Notebook: nanobody mutants against L-dopachrome isomerase

A single glutamate, held out on a helix, was the most distinctive feature of this site: four binder residues converged on it, one of them with an opposite charge. The target was L-dopachrome isomerase from Unionidae, a family of freshwater mussels. The binder was a nanobody, and its residues were numbered sequentially along the chain. Structures and binding effects alike were computed here, not observed at the bench.

Target sequence: MTLTHVTVVLRTNVPPESIQKEFLSKMTTFISNLFGAETGNVVVELHTNIQMMRAGSTSPMINMNVHHNSDKVGTAKVELAGSIAQFLSREISMPFDRTQVLFFDTRKCS

Starting nanobody, the first baseline: QVQLQESGGGLVQPGGSLRLSCAASGTDIDDYGMGWYRQAPGKERELVASIFFLDYTLYAESVEGRFTISRDNVKNTLYLQMNSLKPEDTAMYYCRDFLSLSWGQGTQVTVSS

Structure prediction before any mutation:
Amino acid sequence: MTLTHVTVVLRTNVPPESIQKEFLSKMTTFISNLFGAETGNVVVELHTNIQMMRAGSTSPMINMNVHHNSDKVGTAKVELAGSIAQFLSREISMPFDRTQVLFFDTRKCS
Amino acid sequence: QVQLQESGGGLVQPGGSLRLSCAASGTDIDDYGMGWYRQAPGKERELVASIFFLDYTLYAESVEGRFTISRDNVKNTLYLQMNSLKPEDTAMYYCRDFLSLSWGQGTQVTVSS
């Protein structure tokens, strides 16, 4: 059984002032619980003030890439992406429908 | 420990209505989202409806306009209102918690004339 590792990379057009200073630790705990990973195996990388547009709008948005070695993702992508979007909506007021989450299984290198 | 108990299934005529309930314990149904799934004989389970923070809801195309997902956070209970039922809606219906990915035992819905 390989230990679960998760690296999340978030890119958003909101300024850093809109994001609480505890966000990195809260996201770490959330991802740890969601994937069953030790917090020491979770990496959170946040990029703010990115020039972004979706559907012709520069309203607040976020793109999140989840790099993982977890079997949990399999057929549960919609469920996990929804849970992540719910967390972002709750914690930083990110609109649910302007959050994109993509999953990348690190065991499937090419 | 997450426990989910579905109820409300039964036999109905085409065009009828049913309301399914899912009583949850061991999780707050508002924290990570929840969904209803169905599995017809010989088919894989498919997501029918999901609900998230601020009652953001998503539906499968085949049920949109006919089914409504909702929740009562005080009772920690998820609902699926099914209207204009068709024989194609015949299936075992399951609720699922999106944190644990746990399943309930299911409740049978049968639509036949």

The glutamate was target E79. In the starting model, binder R96 formed a salt bridge with it, Y37 hydrogen-bonded to it, and F98 and L101 packed against it. Around it lay a greasy patch (target F30 and L34), a polar helix stretch (target S83, Q86, S89 and R90) and a loop carrying target F96. The first two CDR loops covered the polar stretch and F96, while CDR3 covered E79 and the greasy patch.

1. Mutation F53->I was made in CDR2. The old phenylalanine packed on target Q86, S89 and R90. The F53->I variant was predicted to bind the target less tightly than the baseline, which therefore stayed in place. The model gave I53 no settled position. Isoleucine has no aromatic ring, and losing that flat surface probably cost contact with the helix.

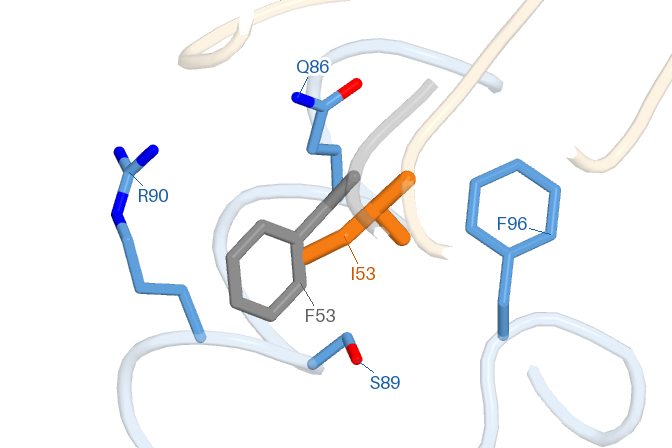
Close-up of F53->I, with the old side chain in gray, the new one in orange and target Q86, S89, R90 and F96 in blue. The close-ups each come from a single predicted structure, whose polar contacts are dashed; the discussion ignores those that don't recur across predictions.

2. Mutation G33->N was made in CDR1. The glycine had no side chain to offer, but its backbone hydrogen-bonded to target Q86. One would expect the G33->N variant, compared with the baseline, to bind the target much more weakly, so it was dropped. The new residue could not be placed with confidence. The likely reason is size: asparagine puts a side chain where there was none.

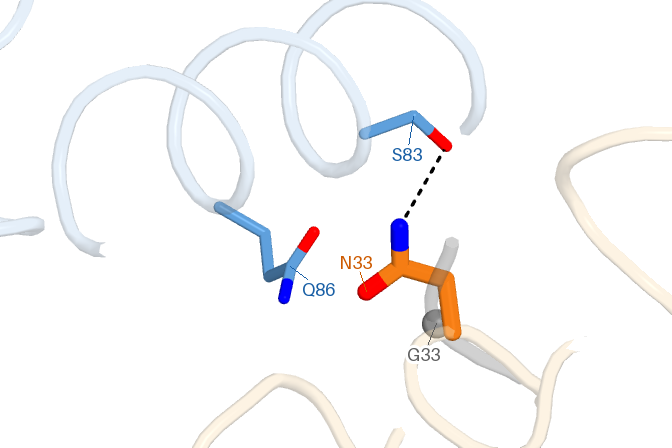
Close-up of G33->N, with target S83 and Q86.

3. Mutation R96->G was made in CDR3. The arginine held the salt bridge with target E79. Judged against the baseline, the R96->G variant's predicted hold on the target was far looser, and the baseline was kept. No reliable placement emerged for G96. Glycine carries no charge, so E79 presumably lost its oppositely charged partner.

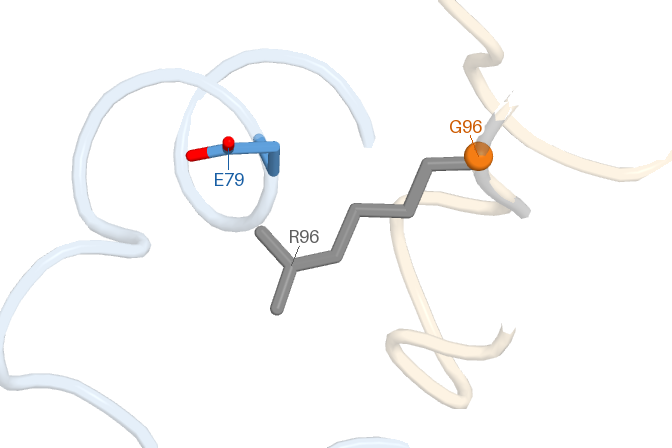
Close-up of R96->G, with the variant laid onto the earlier design's pose and target E79 shown.

4. Two mutations were made together: F53->Y in CDR2 and L99->F in CDR3. F53 packed on target Q86, S89 and R90; L99 packed on target L34, with a backbone hydrogen bond to K72. With F53->Y and L99->F, the overall complex was predicted to be more tightly bound, and this mutant became the baseline. Y53 kept the old packing and added a backbone hydrogen bond to Q86. F99 kept its bond to K72 and now packed on F30, N33 and L34. Elsewhere, F98 gained a backbone hydrogen bond to S83 and L101 reached L80, while Y32 gave up its packing on L34 and S83. The larger aromatic at 99 probably covered more of the greasy patch, but the two mutations were not separated.

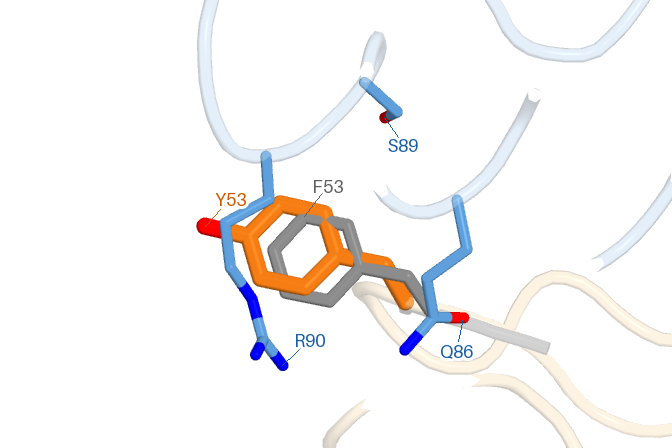
Close-up of F53->Y, with target Q86, S89 and R90.

5. Mutations Y53->V in CDR2 and L101->N in CDR3 were paired. Y53 packed on target Q86, S89 and R90 and hydrogen-bonded to Q86 through its backbone; L101 packed on K72, A76, E79 and L80. The double variant was predicted to bind the target much less tightly than the baseline, which stood. Neither new residue settled into a trustworthy position. Valine lacks the ring and asparagine is polar where leucine was greasy; either change could have contributed.

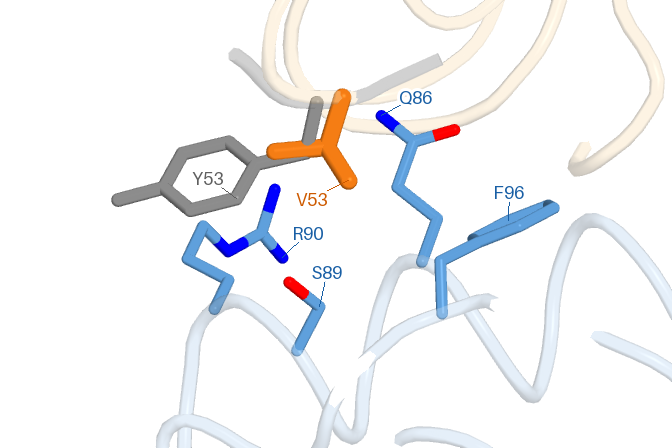
Close-up of Y53->V, with target Q86, S89, R90 and F96.

6. Mutation Y32->P in CDR1 was combined with L101->N in CDR3. Y32 packed on target F30 and made a backbone hydrogen bond to S83; L101 packed on K72, A76, E79 and L80. One would expect this variant, compared with the baseline, to bind the target far more weakly, and it was not carried forward. Both new residues were left without a dependable pose. Proline stiffens a backbone and asparagine is polar, so either may have done harm, and the pair cannot be untangled.

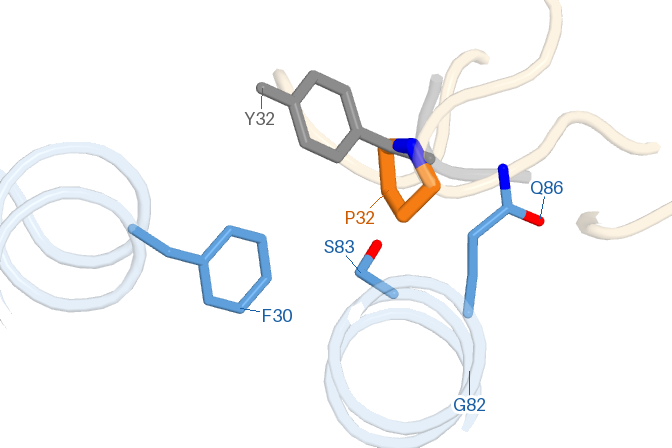
Close-up of Y32->P, with the variant laid onto the earlier design's pose and target F30, G82, S83 and Q86 shown.

7. Mutations Y32->F in CDR1 and F52->Y in CDR2 went in together. Y32 packed on target F30, with a backbone hydrogen bond to S83; F52 packed on G82, Q86 and F96. Judged against the baseline, the double variant's predicted hold on the target was firmer, and it became the new baseline. F32 still packed on F30 but lost the bond to S83. Y52 kept G82 and F96 and let go of Q86. The listed contacts shrank, so they do not explain the gain, nor do they show which mutation brought it.

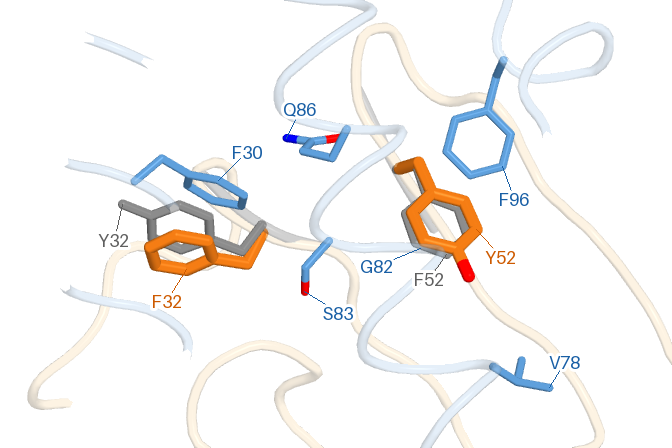
Close-up of F52->Y and Y32->F, with target F30, V78, G82, S83, Q86 and F96.

8. Mutations G33->L in CDR1 and F99->V in CDR3 were tried as a pair. G33 by now made only slight contact with target Q86; F99 packed on F30, N33 and L34, with a backbone hydrogen bond to K72. With G33->L and F99->V, the overall complex was predicted to be much more loosely bound, and the baseline was retained. The model was unsure where either new side chain went. Added bulk at 33 and a smaller, ringless residue at 99 are both plausible causes.

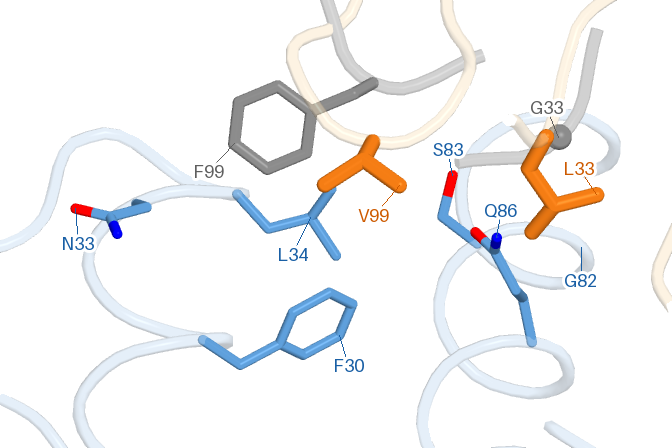
Close-up of F99->V and G33->L, with target F30, N33, L34, G82, S83 and Q86.

9. Mutation Y52->W in CDR2 was joined by F99->H in CDR3. Y52 packed on target G82 and F96; F99 covered F30, N33 and L34 and hydrogen-bonded to K72 through its backbone. The double variant was predicted to bind the target far less tightly than the baseline, so nothing changed. Neither W52 nor H99 was placed with confidence. Histidine is more polar than phenylalanine and so suits a greasy patch less well, but the bulkier tryptophan may share the blame.

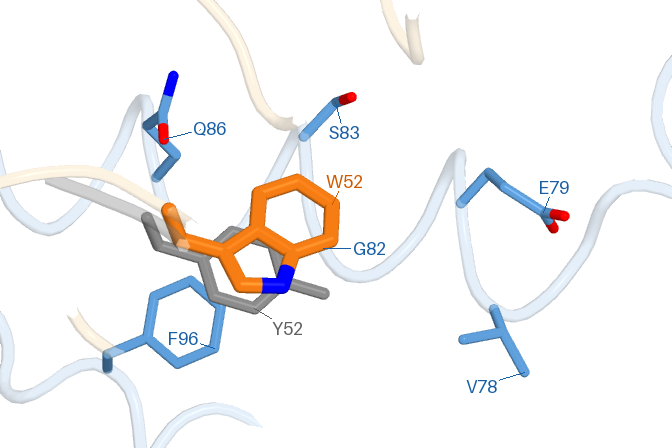
Close-up of Y52->W, with target V78, E79, G82, S83, Q86 and F96.

10. Mutations D31->E in CDR1 and F98->N in CDR3 were made at once. D31 made backbone hydrogen bonds to target Q86 and R90; F98 packed on E79 and made a backbone hydrogen bond to S83. One would expect this variant, compared with the baseline, to bind the target much more weakly, and the baseline remained. E31 kept both bonds. N98 still packed on E79 but lost the bond to S83. The contacts point towards position 98, where a small polar residue replaced an aromatic one, though the pair was never split.

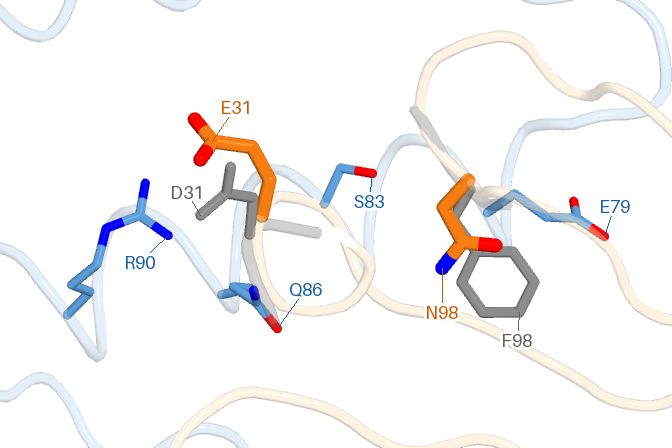
Close-up of F98->N and D31->E, with target E79, S83, Q86 and R90.

11. Mutation F32->S was made in CDR1. The phenylalanine packed on target F30. Judged against the baseline, the F32->S variant's predicted hold on the target was firmer, and it was taken as the new baseline. S32 was left with only a marginal contact to Q86, while its neighbour D31 gained a salt bridge with R90. Its small size may have left D31 freer to pair with the opposite charge.

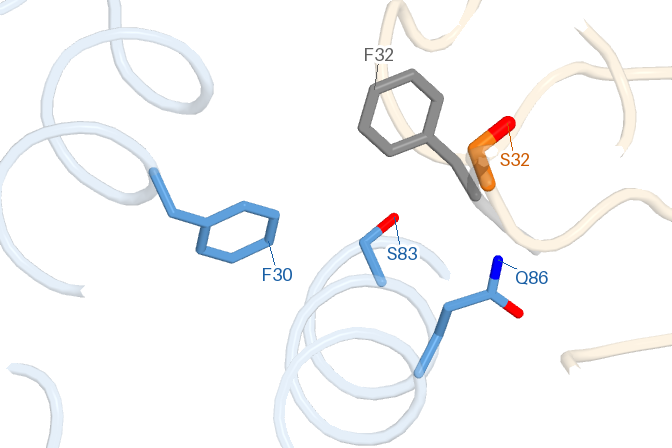
Close-up of F32->S, with target F30, S83 and Q86.

12. Mutation F98->R was made in CDR3. F98 packed on target E79, with a backbone hydrogen bond to S83. With F98->R, the overall complex was predicted to be far more loosely bound, and the mutation was discarded. R98 had no well-defined position. A positive charge near E79 apparently did not make up for the lost aromatic side chain.

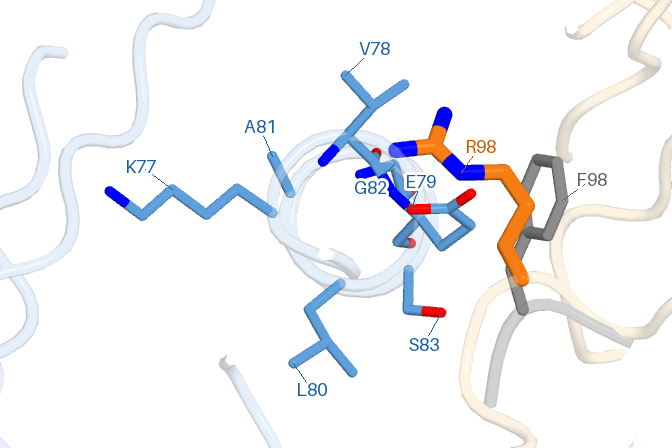
Close-up of F98->R, with the variant laid onto the earlier design's pose and target K77, V78, E79, L80, A81, G82 and S83 shown.

13. Mutations Y52->F in CDR2 and F99->V in CDR3 were combined. Y52 packed on target G82 and F96; F99 packed on F30, N33 and L34 and made backbone hydrogen bonds to K72 and S83. The double variant was predicted to bind the target much less tightly than the baseline, which was kept. F52 retained the same packing, whereas V99 merely grazed L34, K72 and S83. The smaller valine probably left the greasy patch poorly covered, although a cost from F52 cannot be excluded.

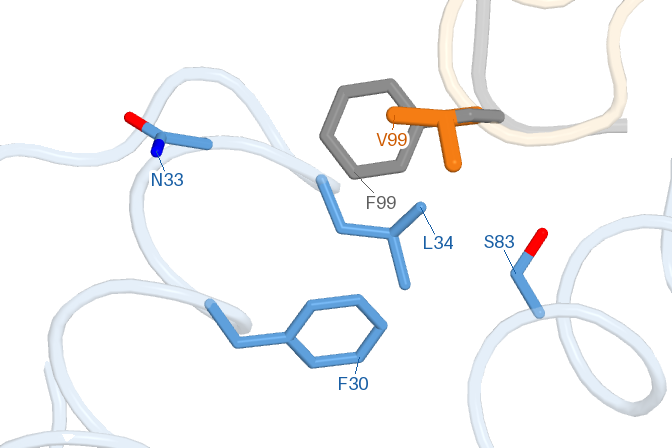
Close-up of F99->V, with target F30, N33, L34 and S83.

14. Mutation F98->W was made in CDR3. F98 packed on target E79 and hydrogen-bonded to S83 through its backbone. One would expect the F98->W variant, compared with the baseline, to bind the target far more weakly, so the baseline held. W98 kept both contacts and added packing on G82, while L101 lost its packing on L80. That small loss hardly accounts for so large a drop; tryptophan's extra size may have disturbed the fit.

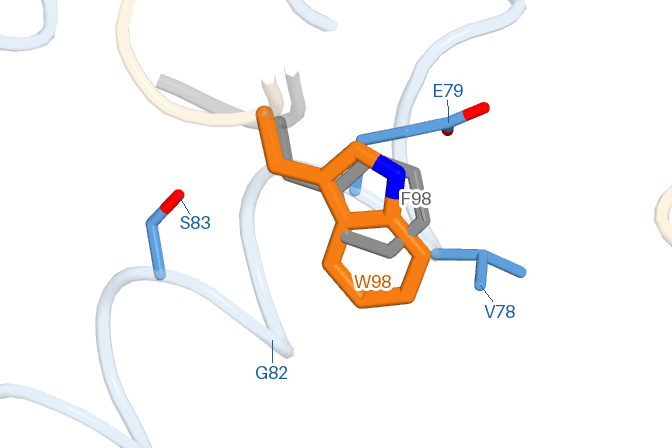
Close-up of F98->W, with target V78, E79, G82 and S83.

15. Mutation Y56->G was made in CDR2. The tyrosine packed on target F96. Judged against the baseline, the Y56->G variant's predicted hold on the target was much looser, and it went no further. G56 had no steady contact with the target, and Y37 lost its packing on E79. Glycine has no ring to set against F96, which is the likeliest cause.

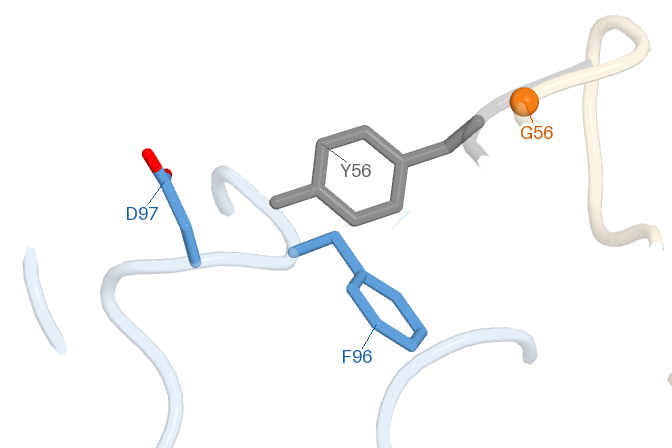
Close-up of Y56->G, with target F96 and D97.

16. Mutation D30->L was made in CDR1. D30 touched the target through a backbone hydrogen bond to Q86. With D30->L, the overall complex was predicted to be just as tightly bound, so the baseline was left as it was. L30 made the same backbone bond. Since the contact did not involve the side chain, exchanging a charged one for a greasy one probably mattered little.

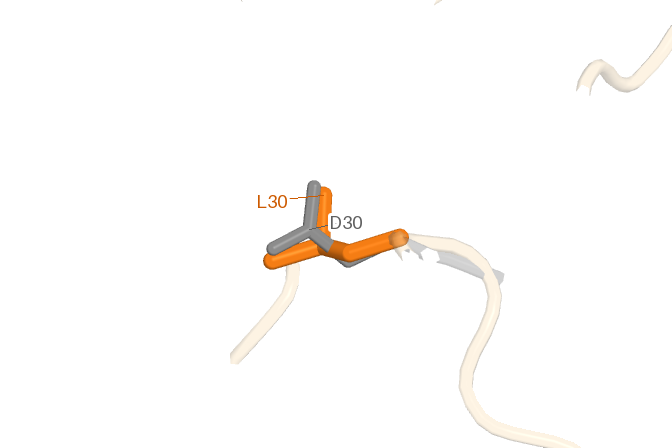
Close-up of D30->L, with no target residue close enough to be drawn.

The last baseline, mutant 11, was the best design overall. It differed from the start by Y32->S, F52->Y, F53->Y and L99->F, and was predicted to bind far more tightly, through an interface modelled with moderate confidence.

Final sequence: QVQLQESGGGLVQPGGSLRLSCAASGTDIDDSGMGWYRQAPGKERELVASIYYLDYTLYAESVEGRFTISRDNVKNTLYLQMNSLKPEDTAMYYCRDFFSLSWGQGTQVTVSS

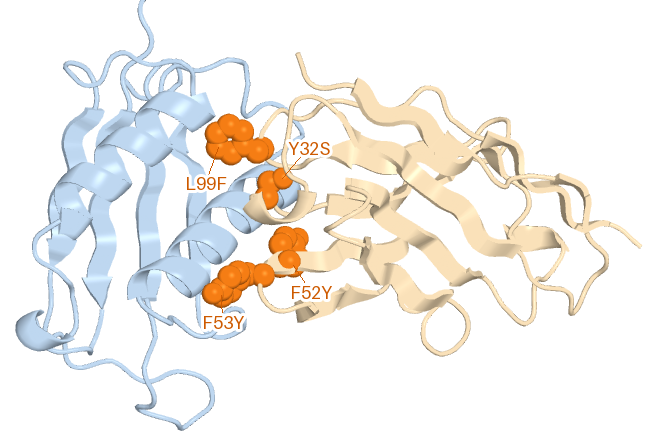
The whole final complex, with the target in pale blue, the binder in pale orange and the side chains that differ from the start as orange spheres.

What this target wants from a binder, as far as the predictions go, is an arginine at 96 to answer the charge of target E79, and a phenylalanine at 98 beside it: asparagine, arginine and tryptophan all fared badly there, the first only in a pair. Position 99 favored phenylalanine over the greasy patch of F30 and L34; valine and histidine fell short, always alongside another mutation. Position 101 seemed to want a greasy leucine, but asparagine was never tested there alone.

In CDR2, the predictions favored aromatic residues at 53, against Q86, S89 and R90, and a tyrosine at 56, against F96. Tyrosine also served at 52, though its own share was never isolated. In CDR1, glycine at 33 was best left without a side chain, and a small serine at 32 was preferred to phenylalanine, with D31 then pairing with R90. Position 30 tolerated change. The things to avoid were bulk at 33, loss of the charge at 96, and small or polar replacements for the aromatic residues that cover the target.